Q: The target is gamma-glutamylcyclotransferase from Actinopolyspora: MLGHDEERPWRVAVYGTLRSGCSAGELMAPLVTVREDDTVLAGRLYDTGRGYPAFLPGEPPDDGARGVPAEVYVLRQPERALPVLDRYEGPDYARRVFTLRDGRRCWVYVWTRPVTGMAELPWGWCRL

The starting nanobody is: QLQLVESGGGLVQPGGSLRLSCAASGFTFGDSHMAWVRQPHGKGLEYIATIIPDDGIIWYSDSVKGRFTISRDNAKNTLYLQMNSLKPEDTAMYYCARLPELKTESQGEYKGQGTQVTVSS

Here is the predicted structure of the unmutated complex.
Amino acid sequence: MLGHDEERPWRVAVYGTLRSGCSAGELMAPLVTVREDDTVLAGRLYDTGRGYPAFLPGEPPDDGARGVPAEVYVLRQPERALPVLDRYEGPDYARRVFTLRDGRRCWVYVWTRPVTGMAELPWGWCRL
Amino acid sequence: QLQLVESGGGLVQPGGSLRLSCAASGFTFGDSHMAWVRQPHGKGLEYIATIIPDDGIIWYSDSVKGRFTISRDNAKNTLYLQMNSLKPEDTAMYYCARLPELKTESQGEYKGQGTQVTVSS
């Protein structure tokens, strides 16, 4: 029987400014050991209008909605890396554990504020 | 106002060493993610070393790993790059950079004026 929270995912999925080639992607380098296969997160993505996106997990809309493209990284030391990422993301995001379709478990930063008035981003963030 | 001033560059023979310094002002240095970035003449920028405020979180590119050491002295607001076993391929302008600490910093990266390192016989 597992005790308290003794299993923590070593993975983080990034979908916004931390993606490779995006505005803050260079911050990932010291925090990770390897980039794994990319994934698509179940949910919707919105443009905050402030230079970064907001991810809300859940069912896509009925119009044949698509998920949110994301890169998956293995953290070098989660107990050191996660506080850095938490600070970067700030209080409008909360870190949650996701189980991907392929069974990988990873951290995802979820938007915690209303999205009223934000444009939806059906194709993801930072498309070159 | 933010300032980053690099120094310590110069001409050095292959196999030699240099220590670069970056004096920082106008921000809370001890809380900042810092990097060294180089640009060989006529080429793009290469991020070669990054240090996070939390001790022990350091990254190096494969091109410099094992030869270069990034460090910081928060009491002096100074970032360092110790460069050993220098090669002609290390010839470049070297910049000190402050990376974004918070997502809300829409344009957070700042670079200094750079210091030239030339490795030649």

A: All structures and binding outcomes here are predictions, with no measurements behind them.

Q: The first round is W59F/K103I. What do the original residues touch, and what happens?

A: Binder W59 rests on target A29 and P30. Binder K103 lies against target Y52, Y88, E89 and Y93, with a backbone hydrogen bond to Y88 and a salt bridge to E89. Predicted binding is greatly reduced. No reliable pose emerges, and the two edits' effects cannot be separated.

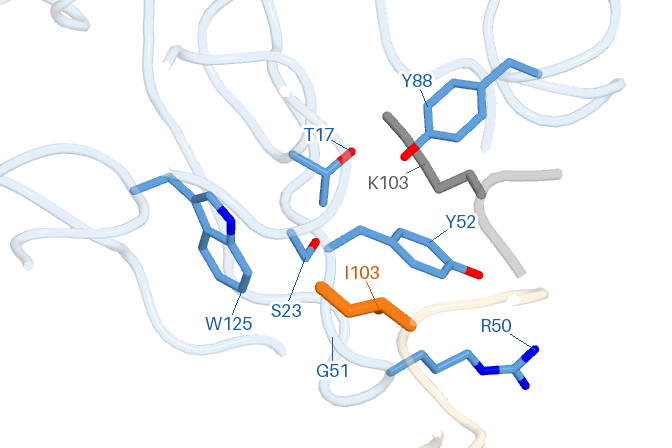
K103I overlaid on the incumbent's pose near target Y52 and Y88, with the old side chain gray, the new one orange and target residues blue. Dashes in these pictures mark polar contacts in a single prediction; a bond that most other predictions lack is treated as absent in the text.

Q: What about K103P alone, replacing that same lysine?

A: It comes out far behind in the prediction, without a dependable pose. Proline lacks both the positive charge and the backbone NH, and either could matter.

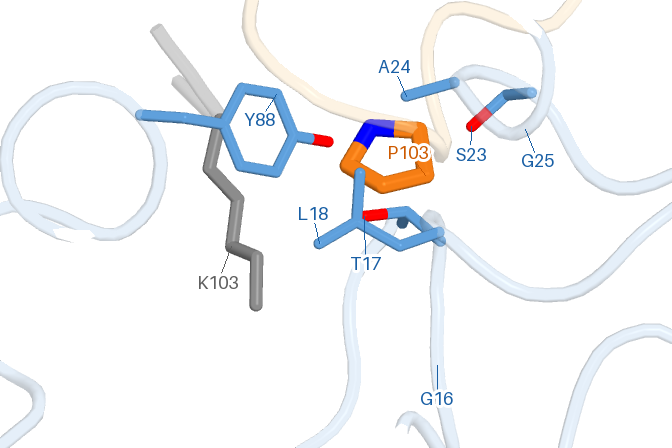
K103P overlaid on the incumbent's pose near target T17, S23 and Y88.

Q: Binder D54 only grazes target R80. What does D54E do?

A: Predicted binding is essentially unchanged, so the incumbent stays. The longer acid forms a salt bridge with target R87, while binder I57 loses target L31, perhaps offsetting the gain.

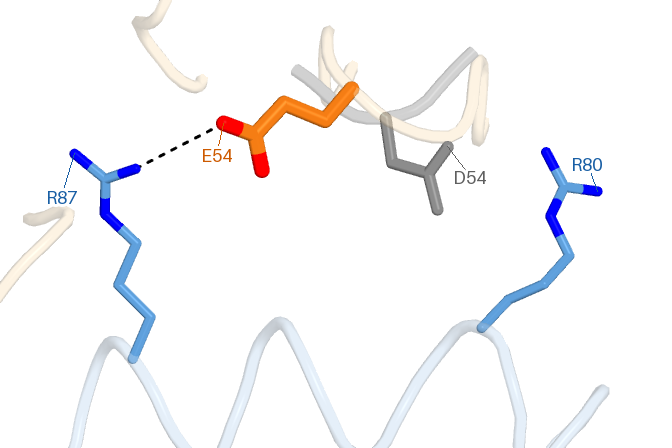
D54E with target R80 and R87.

Q: Binder E101 has a salt bridge to target R87. How does E101V fare?

A: Predicted binding is improved, making this the incumbent. Valine sits against R87, suggesting that nonpolar contact with the arginine serves this position better than a charge pair that is costly to strip of water.

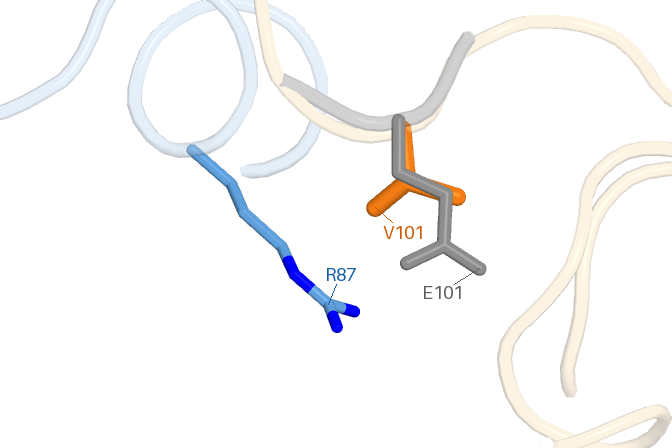
E101V with target R87.

Q: Binder K103 now also hydrogen-bonds to target Y93. What does K103P do in this background?

A: Again, predicted binding is sharply reduced. The complex cannot be placed reliably, which fits a continued need for lysine.

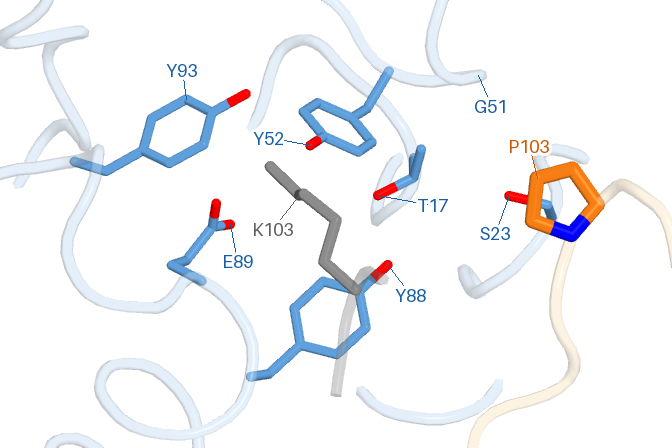
K103P overlaid on the incumbent's pose near target Y88, E89 and Y93.

Q: Next is W59Y/P100Y. Binder W59 covers target A29 and P30, and binder P100 brushes target A24, L27 and Y88. What follows?

A: The pair falls far behind in the prediction and gives no trustworthy pose. Losing tryptophan's broad ring or proline's restraint on the loop could be responsible.

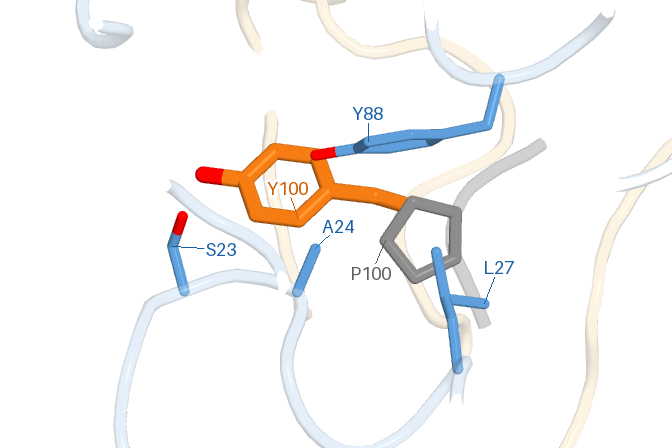
P100Y with target S23, A24, L27 and Y88.

Q: And K103V, where the lysine meets target E89 and the tyrosines?

A: Predicted binding is greatly reduced, with no settled pose. Like isoleucine and proline, valine probably cannot replace a long chain that runs along aromatic rings and ends in a positive charge.

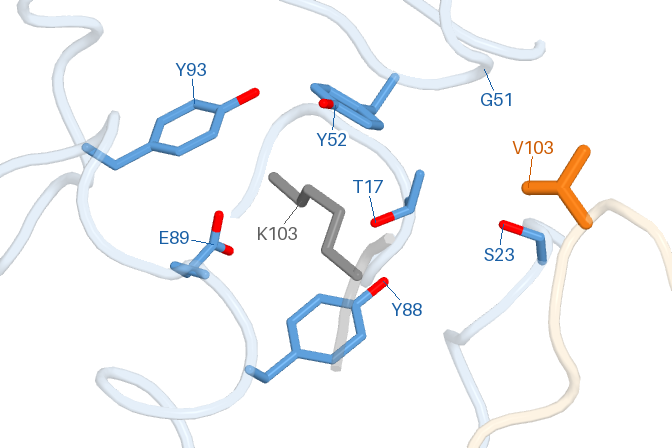
K103V overlaid on the incumbent's pose near target Y52, Y88, E89 and Y93.

Q: Binder P53 has no consistent target contact. What comes of P53D?

A: It comes out far ahead in the prediction and becomes the incumbent. Aspartate has no consistent contact either, though binder P100 now rests on target Y88. Direct contacts don't explain the gain; removing proline may let the loops settle differently.

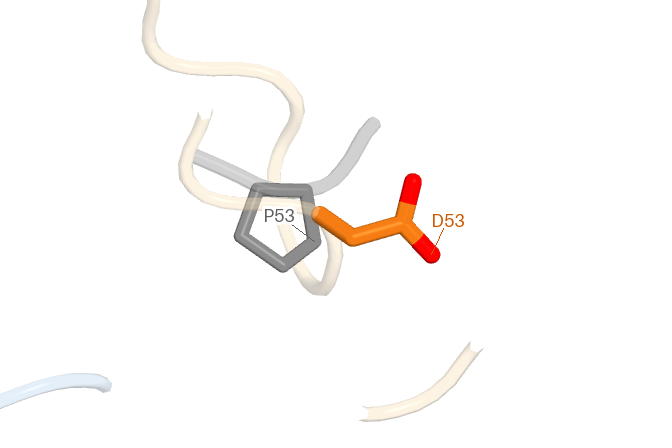
P53D, with no target residue close enough to draw.

Q: Binder D54 now has no steady partner, and L99 just grazes target E26. What about D54E/L99K?

A: Predicted binding is much reduced. Binder E54 finds no partner, K99 meets target E26, and P100 loses target Y88. Since D54E is neutral in an earlier background, the lysine is the likelier cause, though it is not isolated.

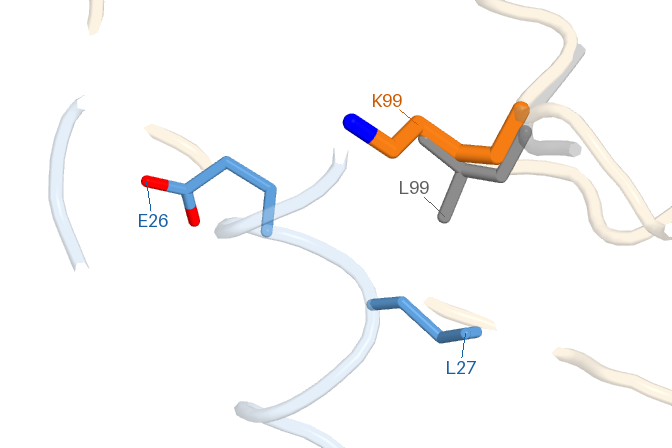
L99K with target E26 and L27.

Q: L99R/L102V changes that leucine and binder L102, which lies against target R87. How does it compare?

A: It lands far behind in the prediction. Binder R99 contacts target E26, V102 keeps target R87, and K103 adds contact with target E89, but P100 again loses target Y88. A long cation at 99 may displace the loop, though the smaller valine could also contribute.

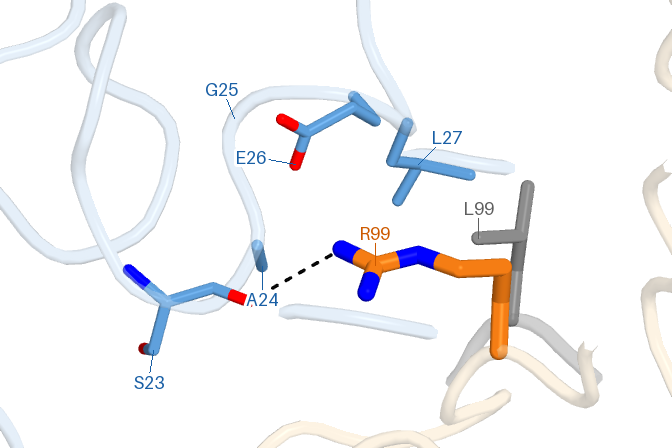
L99R with target A24, E26 and L27.

Q: And L102Y/E109K, with binder L102 against target R87 and binder E109 lacking a steady contact?

A: Predicted binding is improved, and both edits carry forward. Binder Y102 stays on target R87, and K109 reaches target S23. Binder D53 gains a salt bridge to target R87 and S106 meets target Y88, while T104 loosens from target Y52. An aromatic ring may suit the arginine, but neither edit can take sole credit.

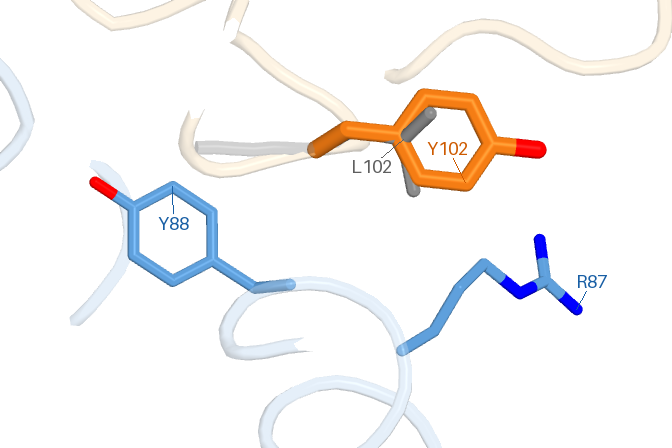
L102Y with target R87 and Y88.

Q: What does L99T/Y102F do to the light touch on target E26 and the contact with target R87?

A: Predicted binding is greatly reduced. Binder T99 meets target L27 and F102 keeps target R87, but H33 loses target L27 and the D53 salt bridge disappears. Either the shorter side chain or the missing tyrosine hydroxyl might unsettle these neighbours.

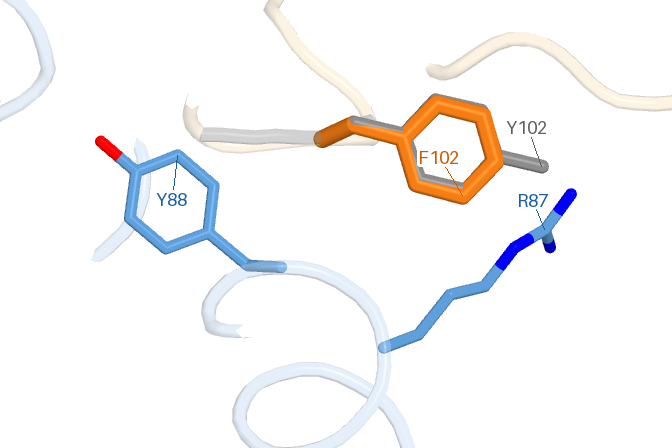
Y102F with target R87 and Y88.

Q: Binder G56 scarcely reaches target R80. What about G56E?

A: It finishes about level in the prediction and is not kept. The new hydrogen bond to R80 involves backbone, so the added charge may contribute little.

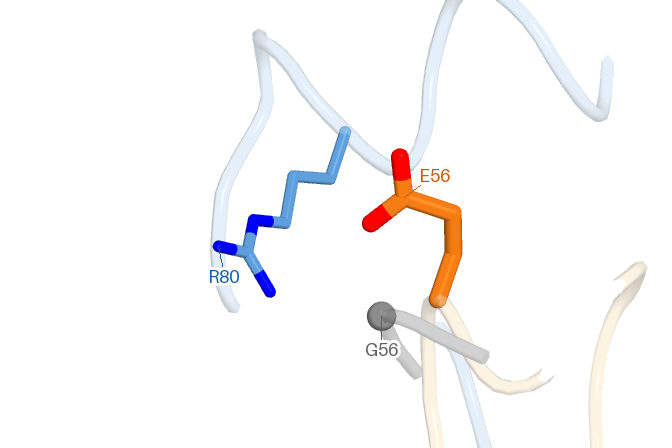
G56E with target R80.

Q: And T104Q, where the binder's threonine now only skims target Y52?

A: Predicted binding is about unchanged, and the incumbent stays. Glutamine also skims Y52, suggesting a peripheral position. A new backbone hydrogen bond between binder V101 and target Y88 brings no evident benefit.

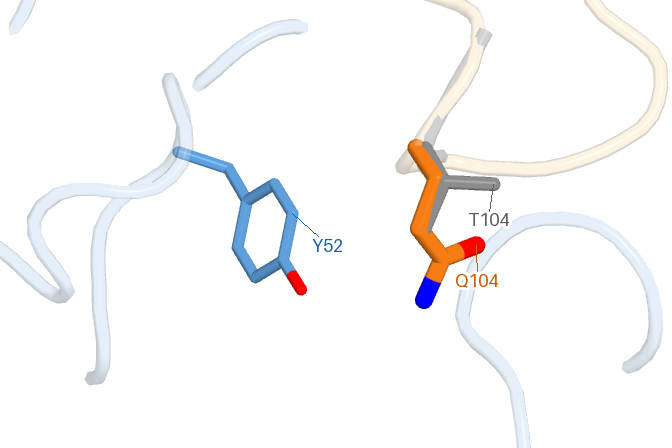
T104Q with target Y52.

Q: How does G56D, a shorter acid at the glycine beside target R80, fare?

A: The prediction puts it roughly level, so glycine remains. Aspartate makes a backbone hydrogen bond to R80 as glutamate does, and apparently adds as little.

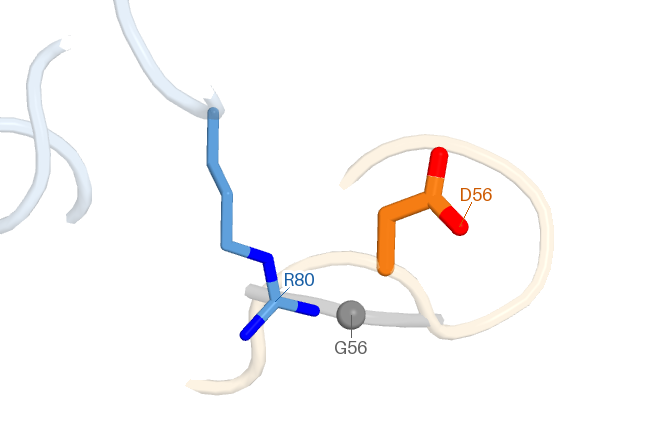
G56D with target R80.

Q: Binder K109 rests on target S23. What happens with K109Y?

A: It comes out behind in the prediction. Tyrosine finds no steady contact, binder S106 loses target Y88, and Q107 loses its hydrogen bond to the target G51 backbone. Binder P100 and T104 gain contact with target A24 and Y52 respectively, seemingly too little to compensate.

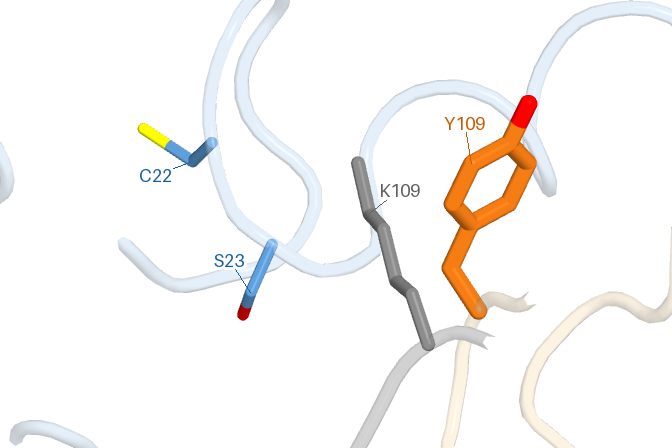
K109Y with target C22 and S23.

Q: Binder H33 lies against target L27. What about H33K?

A: Predicted binding is reduced. Lysine still touches L27, but binder D53 loses its salt bridge to target R87. A compact, mostly neutral ring probably suits this spot better than a flexible cation.

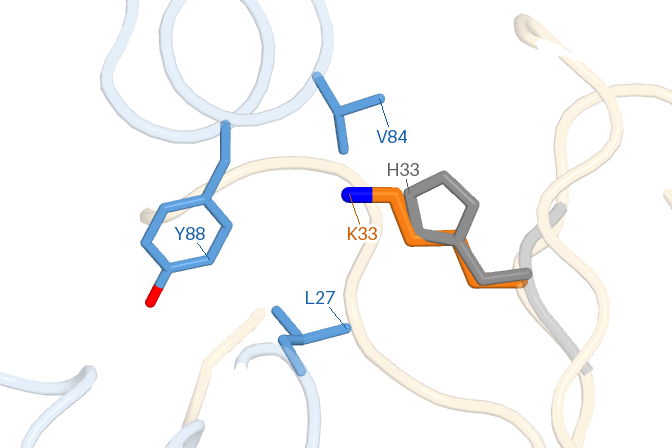
H33K with target L27, V84 and Y88.

Q: Which design stands best overall?

A: The one carrying P53D/E101V/L102Y/E109K, far ahead of the start in the prediction and with a confidently modelled interface: QLQLVESGGGLVQPGGSLRLSCAASGFTFGDSHMAWVRQPHGKGLEYIATIIDDDGIIWYSDSVKGRFTISRDNAKNTLYLQMNSLKPEDTAMYYCARLPVYKTESQGKYKGQGTQVTVSS

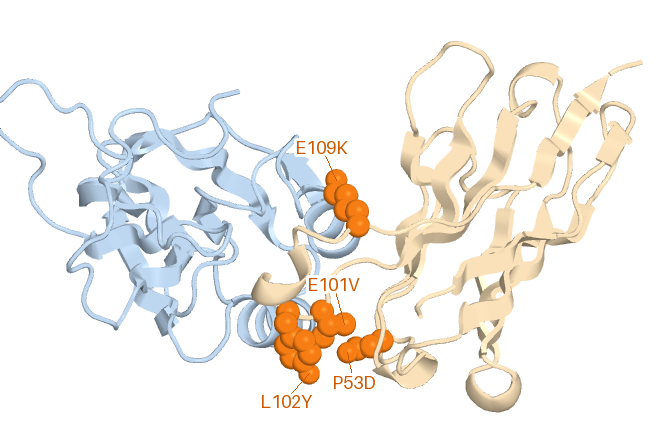
The final complex, with the target pale blue, the binder pale orange and side chains that differ from the start as orange spheres.

Q: What does this target want from a binder?

A: The predictions favor lysine at binder 103, reaching among target Y52, Y88 and Y93 and pairing with E89. Around target R87, they favor an acid at binder 53, a small nonpolar residue at 101 and tyrosine at 102. The tyrosine's gain is seen only together with binder K109, which contacts target S23.

The target's nonpolar patch of L27, A29, P30 and V84 is covered by binder H33, T50, I52, I57 and W59, while binder P100 rests on target Y88. Binder positions 54, 56 and 104 accept the single edits tried without predicted gain.

The predictions argue against shorter, uncharged residues at binder 103, lysine at 33 and tyrosine at 109. They also favor keeping binder W59, L99 and P100, though that evidence comes entirely from paired edits.